# Designing a minibinder against a Mesorhizobium LuxR-type protein

The target is an HTH luxR-type domain-containing protein from an unclassified Mesorhizobium.

Target sequence: MLFAQSTIFGANGCGAETMERPPIEEIPNLSTRERECILWTARGKSSWEMGKILNISENTVNFHMKNVMRKLGAGSRTVAAIKAVSFGILELEEVVTATELSSGDD

Starting binder: SDEEKRRLAGDFEGNPILARAFRRFAARLEEIRRAGSPDAERQGVRAARTLSDAIRRYAASEEALVRQVGALLMYFRLWLSQ

Here is the predicted structure of the unmutated complex.
């Protein structure tokens, strides 16, 4: 079994001040397309809009979102986006950029 | 707006540690706004990240974590929209 030797040092509490790596369990591995879809979902885009942005069909977007929701154990796109932020899959900065806040209307 | 902010704060009331962390977050955002700094958004993001880290560490359940991170994001977006 290949594993980092952090367990030996973790017993002493040496890593308590820094979060060197995310928790080992329950961090889903999203494909590149899945990550792109959940990011634009977190930014408030519809499947149709994401299809235009990513140059793929709306049906393909829906397929990716279904997989993301299953991997994150989420019953809605909103919950999936929140979980993606919570697990560190999405950075807080890329979700809360001024795109929605600086003047969505002009 | 103030009503919505109060409702969002309620998501932290059942956890004393997170209730304090949320109050510090909200107070920090008000301090940043009052200072008028040109990098207020960056400072606000740092404050939001601090609360997010506390939620990850101290949330009582995955369900609570999702609600509290959601409340944090909504509160921060309201603050940014001012």
């Amino acid at each position: 079994m290949l594993f980092a030797q952090s367990t030996i040092f973790g017993a002493n509490g040496c890593g308590a001040e820094t979060m060197e790596r995310p928790p080992i369990e329950e961090i889903p591995n999203l494909s590149t397309r899945e990550r792109e879809c959940i990011l634009w979902t977190a930014r408030g885009k519809s499947s149709w809009e994401m299809g235009k942005i990513l140059n793929i069909s709306e049906n393909t977007v829906n397929f990716h979102m279904k997989n993301v929701m299953r991997k994150l154990g989420a019953g809605s796109r909103t919950v999936a986006a929140i979980k993606a932020v919570s697990f560190g899959i999405l950075e807080l900065e890329e979700v809360v950029t001024a795109t929605e806040l600086s003047s969505g209307d002009d | 707006s103030d009503e919505e902010k109060r409702r969002l704060a309620g998501d932290f009331e059942g956890n004393p540690i997170l209730a304090r962390a949320f109050r510090r977050f909200a107070a920090r955002l008000e301090e940043i706004r009052r200072a008028g700094s040109p990098d207020a958004e960056r400072q606000g993001v740092r404050a939001a990240r601090t609360l997010s880290d506390a939620i990850r560490r101290y949330a009582a359940s995955e369900e609570a974590l999702v609600r509290q991170v959601g409340a944090l994001l909504m509160y921060f977006r309201l603050w940014l929209s001012q």

All structures and effects described here are computed predictions, and none has been measured.

1. Is the A48R mutant predicted to bind better or worse than the starting binder, our first template? Far worse. Ala48, in the binder's third helix, only grazes the target's Leu92, and with arginine there is no reliable bound arrangement. A long, charged side chain probably does not fit beside this leucine.

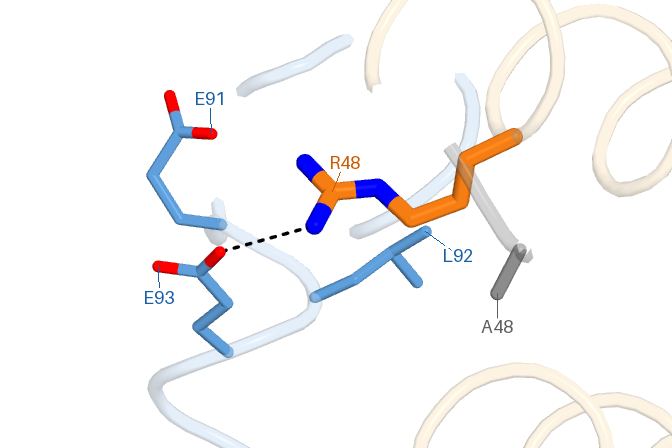
A48R near the target's Glu91, Leu92 and Glu93, with the old side chain gray, the new one orange and target residues blue. Throughout, dashed lines are the polar contacts of just the one model drawn; the text goes by what most predictions agree on, which may be fewer bonds.

2. Should I expect L73E to leave binding intact, or change it? Expect a large change for the worse. Leu73, in the binder's fourth helix, rests against the target's Leu92, whereas the mutant cannot be placed with confidence. Burying a carboxylate in a hydrophobic contact is likely to be costly.

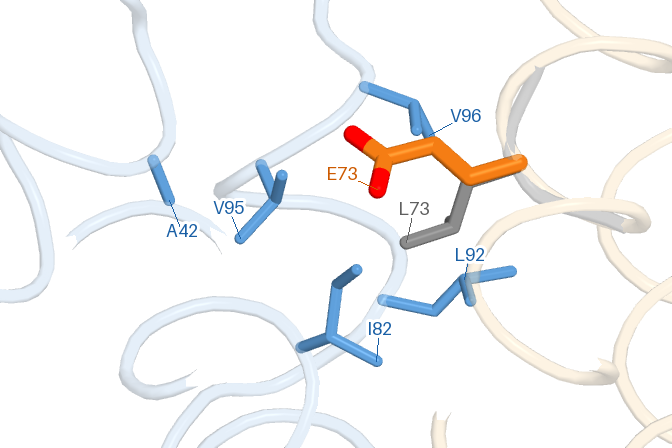
L73E with the target's Ile82, Leu92, Val95 and Val96.

3. Is L65H a stronger predicted binder than the template? No, much weaker. Leu65, in the binder's fourth helix, lies against the target's Ser86, and histidine leaves the docking uncertain. A rigid ring may fit this spot less well than leucine's branched chain.

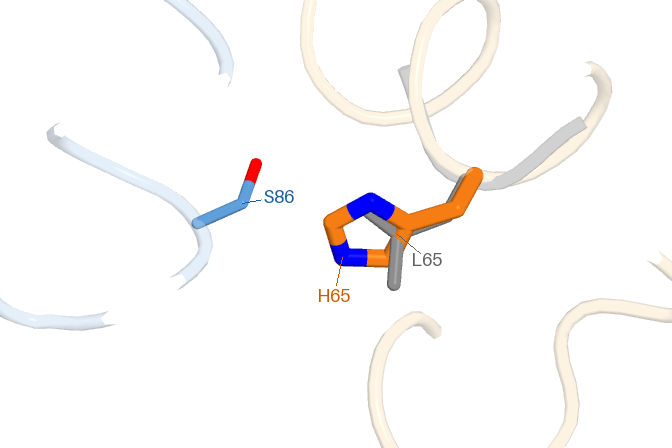
L65H beside the target's Ser86.

4. Does R77V bind better or worse in the model? Worse. Arg77, also in the binder's fourth helix, hydrogen-bonds to the backbone of the target's Ala42. The mutant has no dependable pose, perhaps because valine's short side chain cannot offer that bond.

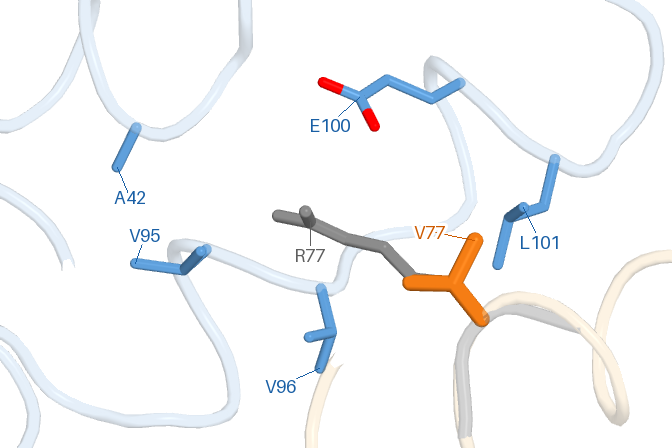
R77V with the target's Ala42, Val96, Glu100 and Leu101.

5. Should I expect E62R to change binding? Yes, the prediction changes for the better. Glu62, in the binder's fourth helix, forms a salt bridge with the target's Lys83. Arginine instead leans on the target's Pro23 and Phe87, and the binder shifts so that its Val66 also meets Phe87. This packing seems to be worth more than the salt bridge. E62R joins the template.

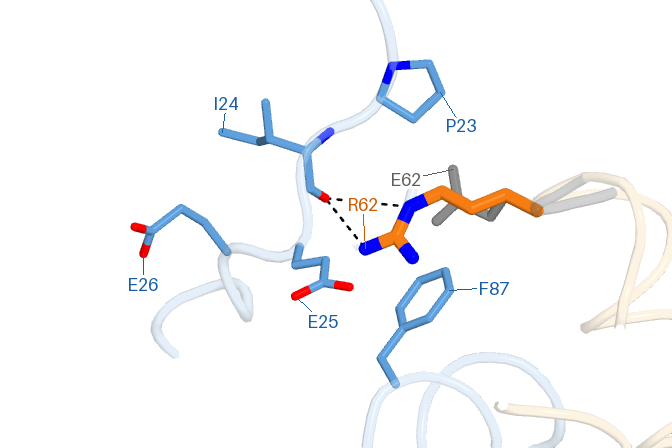
E62R with the target's Pro23, Glu25, Glu26 and Phe87.

6. Is R49Y computed to be stronger than this template? No, far weaker. Arg49, in the binder's third helix, makes a salt bridge with the target's Glu93, and no convincing complex emerges with tyrosine. An uncharged ring presumably cannot stand in for that charge pairing.

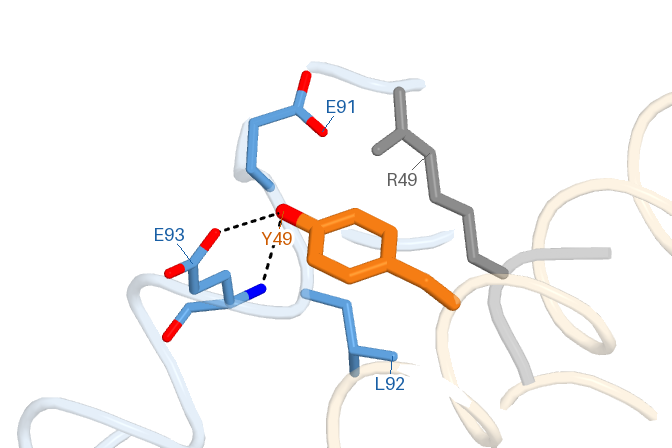
R49Y near the target's Glu91, Leu92 and Glu93.

7. If I am considering ordering L65F, should I expect better or worse binding? Much worse. The binder's Leu65 still touches the target's Ser86, and phenylalanine, like histidine, leaves the pose unresolved. Since a polar ring and a nonpolar ring both fare badly, shape is the likelier problem.

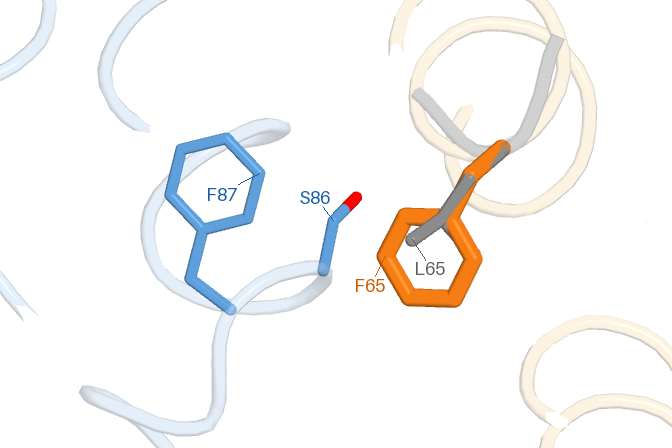
L65F beside the target's Ser86 and Phe87.

8. Does A48E leave predicted binding intact? No, it lowers it sharply. Glutamate replaces the binder's alanine at the edge of the target's Leu92, and the placement becomes unreliable. With both charges poorly tolerated, the site appears to need something small and uncharged.

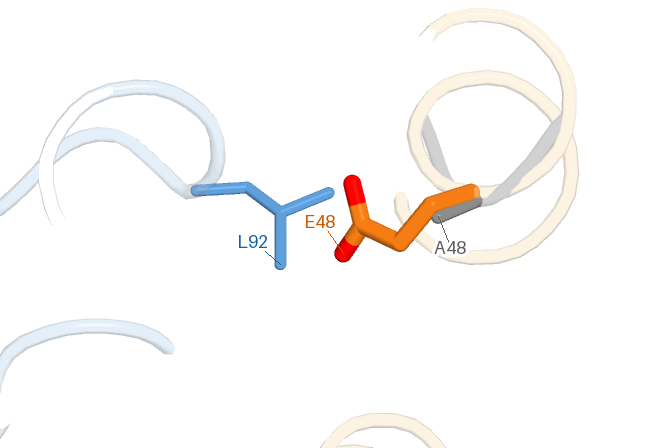
A48E beside the target's Leu92.

9. Is V45D a stronger binder in the model? No, considerably weaker. Val45, in the binder's third helix, nestles against the target's Val96, while the mutant finds no trustworthy pose. Aspartate probably spoils a hydrophobic contact and adds negative charge near the target's Glu93.

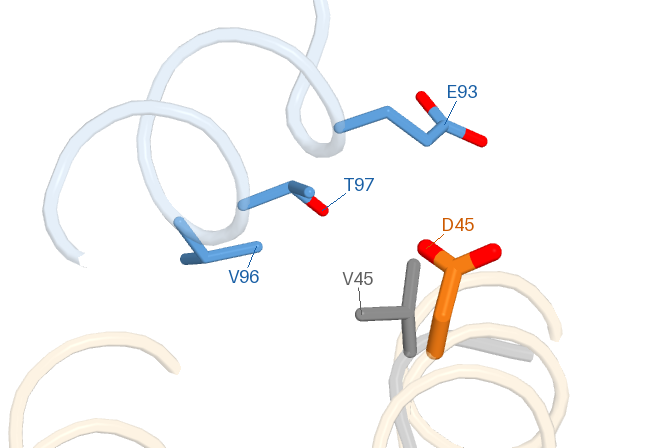
V45D with the target's Glu93, Val96 and Thr97.

10. Is E41R predicted to bind better or worse than the template? Better. Glu41, in the binder's third helix, sits close to the like-charged Glu100 of the target. Arginine hydrogen-bonds to the backbone of the target's Val96 and lies along Thr97. Relief of repulsion and the new contacts may both help. The template now carries E41R and E62R.

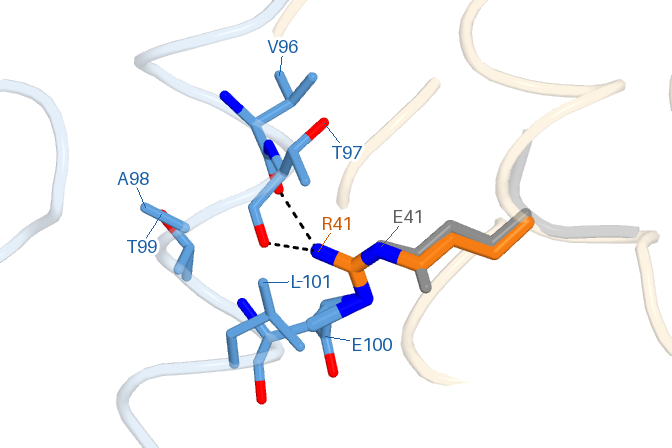
E41R with the target's Val96, Thr97 and Glu100.

11. Should I expect R62E, which restores the original glutamate, to change binding? Yes, greatly and for the worse. The salt bridge to the target's Lys83 returns, but the pose moves and the binder's residue 62 and Val66 both lose the target's Phe87. The binder's Val66 meets the target's Ile82, and its Arg56 trades the backbone of Val85 for that of Ser86. Again, the pose that engages Phe87 appears preferable.

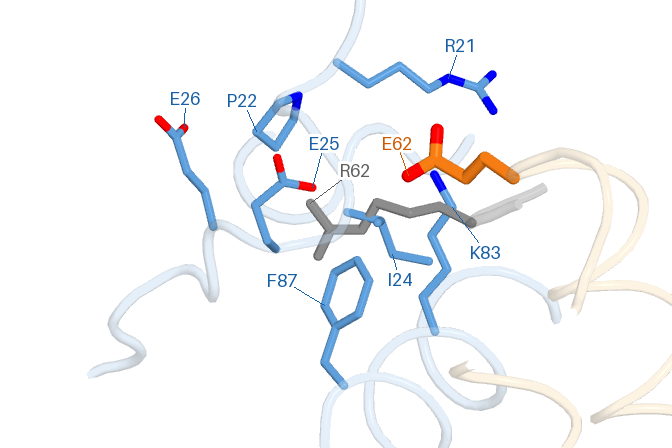
R62E with the target's Glu26, Lys83 and Phe87.

12. Is M74L a stronger predicted binder than the template? No, about equivalent. Neither methionine nor leucine at this position in the binder's fourth helix keeps a lasting contact with the target, which plausibly explains the indifference. The template keeps Met74.

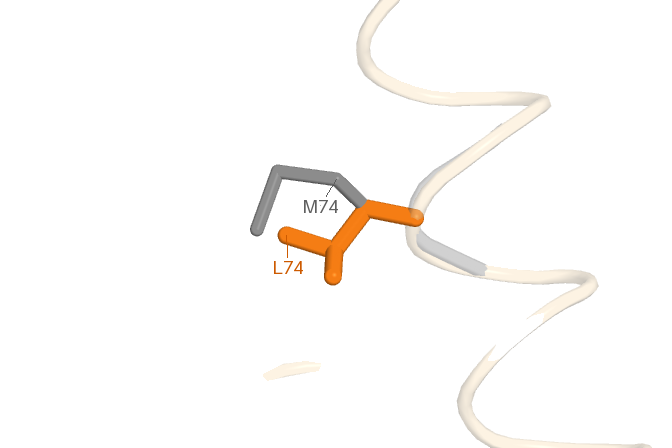
M74L, with no target residue close enough to be drawn.

13. Does modelled binding improve or drop with A48G? It drops. Glycine brushes the target's Leu92 just as alanine does, but the binder shifts and its Arg49 loses both its packing and its salt bridge with the target's Glu93. Glycine may loosen the helix, so smallness alone seems insufficient here.

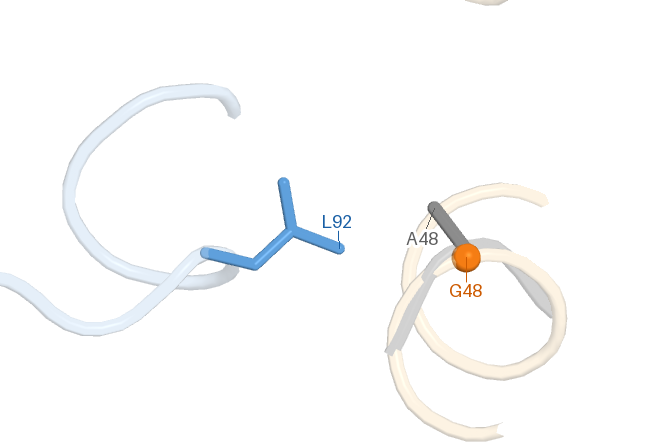
A48G beside the target's Leu92.

14. Should I expect R49P to preserve binding? No, a steep fall is predicted. The binder's Arg49 lies against the target's Glu93 and pairs with its charge, whereas proline yields no credible docking. Like tyrosine it removes the charge, and it may also distort the helix.

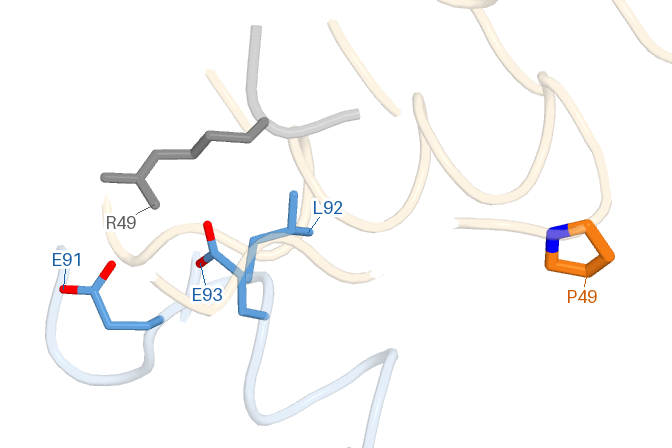
R49P near the target's Glu91, Leu92 and Glu93.

15. Is R56M computed to bind more strongly? No, far more weakly. Arg56, in the binder's third helix, donates a hydrogen bond to the backbone of the target's Val85, and the mutant's position on the target is uncertain. Methionine is long but has no side-chain donor, which may account for the loss.

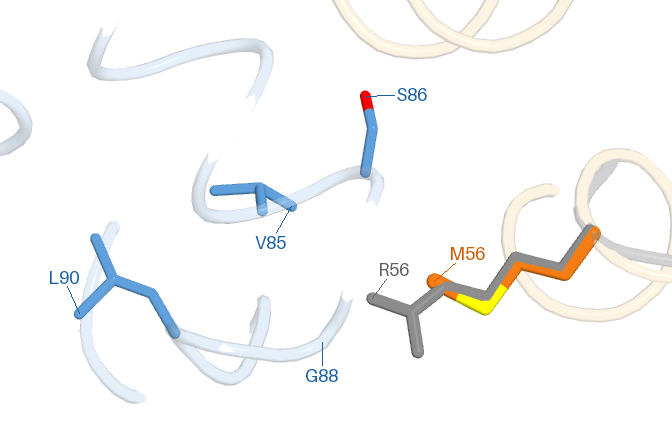
R56M with the target's Val85, Ser86 and Gly88.

16. Would V45A be expected to bind better or worse? Far worse. Trimming the binder's Val45 where it meets the target's Val96 leaves no well-defined complex. Together with the aspartate mutant, this suggests that the position needs hydrophobic bulk, and that avoiding charge is not enough.

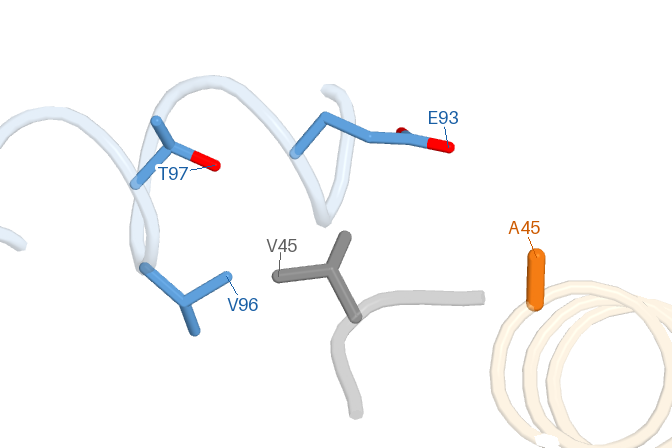
V45A with the target's Glu93, Val96 and Thr97.

17. Should I expect S52Y to leave binding intact, or change it? Expect a change for the better. Ser52, in the binder's third helix, scarcely reaches the target's Leu92. Tyrosine covers the target's Val85 and Leu92 and hydrogen-bonds to the Val85 backbone, apparently filling unused space. The binder's Leu65 gains the target's Phe87, and its Arg77 and Leu80 gain Leu101. In exchange, the binder loses Arg56's bond to Val85 and the packing of Arg49 against Glu93 and Val69 against Ile82. S52Y is carried forward.

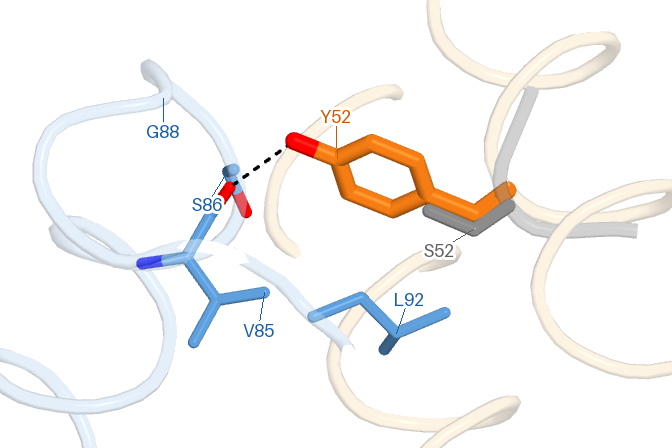
S52Y with the target's Val85, Ser86, Gly88 and Leu92.

The best design combines the substitutions E41R, S52Y and E62R. It has a confidently modelled interface and is predicted to bind far better than the starting binder.

Final binder: SDEEKRRLAGDFEGNPILARAFRRFAARLEEIRRAGSPDARRQGVRAARTLYDAIRRYAASREALVRQVGALLMYFRLWLSQ

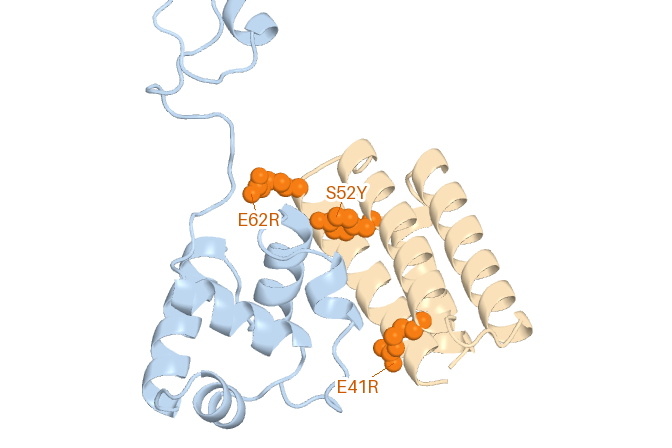
The final complex, with the target pale blue, the binder pale orange and the side chains that differ from the start as orange spheres.

The predictions favor a binder that covers the target's Val85, Ser86, Phe87, Leu92, Val96 and Leu101 with well-fitted, largely hydrophobic side chains. On the binder, that means valine at 45, leucine at 65 and 73, and at 52 a tyrosine that both packs and hydrogen-bonds. Val66, Val69, Phe76 and Leu80 complete this surface, though none was varied. Alanine suits position 48 better than any alternative tried.

They also favor arginine at several binder positions: at 49 to pair with the target's Glu91 and Glu93, at 62 to lie against Phe87, and at 41 to replace an acid near Glu100, although Arg41 is not among the final model's main contacts. Arg56 and Arg77 both outperform their nonpolar replacements, but those comparisons predate Tyr52, and neither retains its backbone hydrogen bond in the final model.

The predictions argue against acids at binder positions 41, 45, 48, 62 and 73, even where one can form a salt bridge, as at 62. They likewise disfavor rings at 65, a smaller side chain at 45, arginine or glycine at 48, and removal of the positive charge at 49.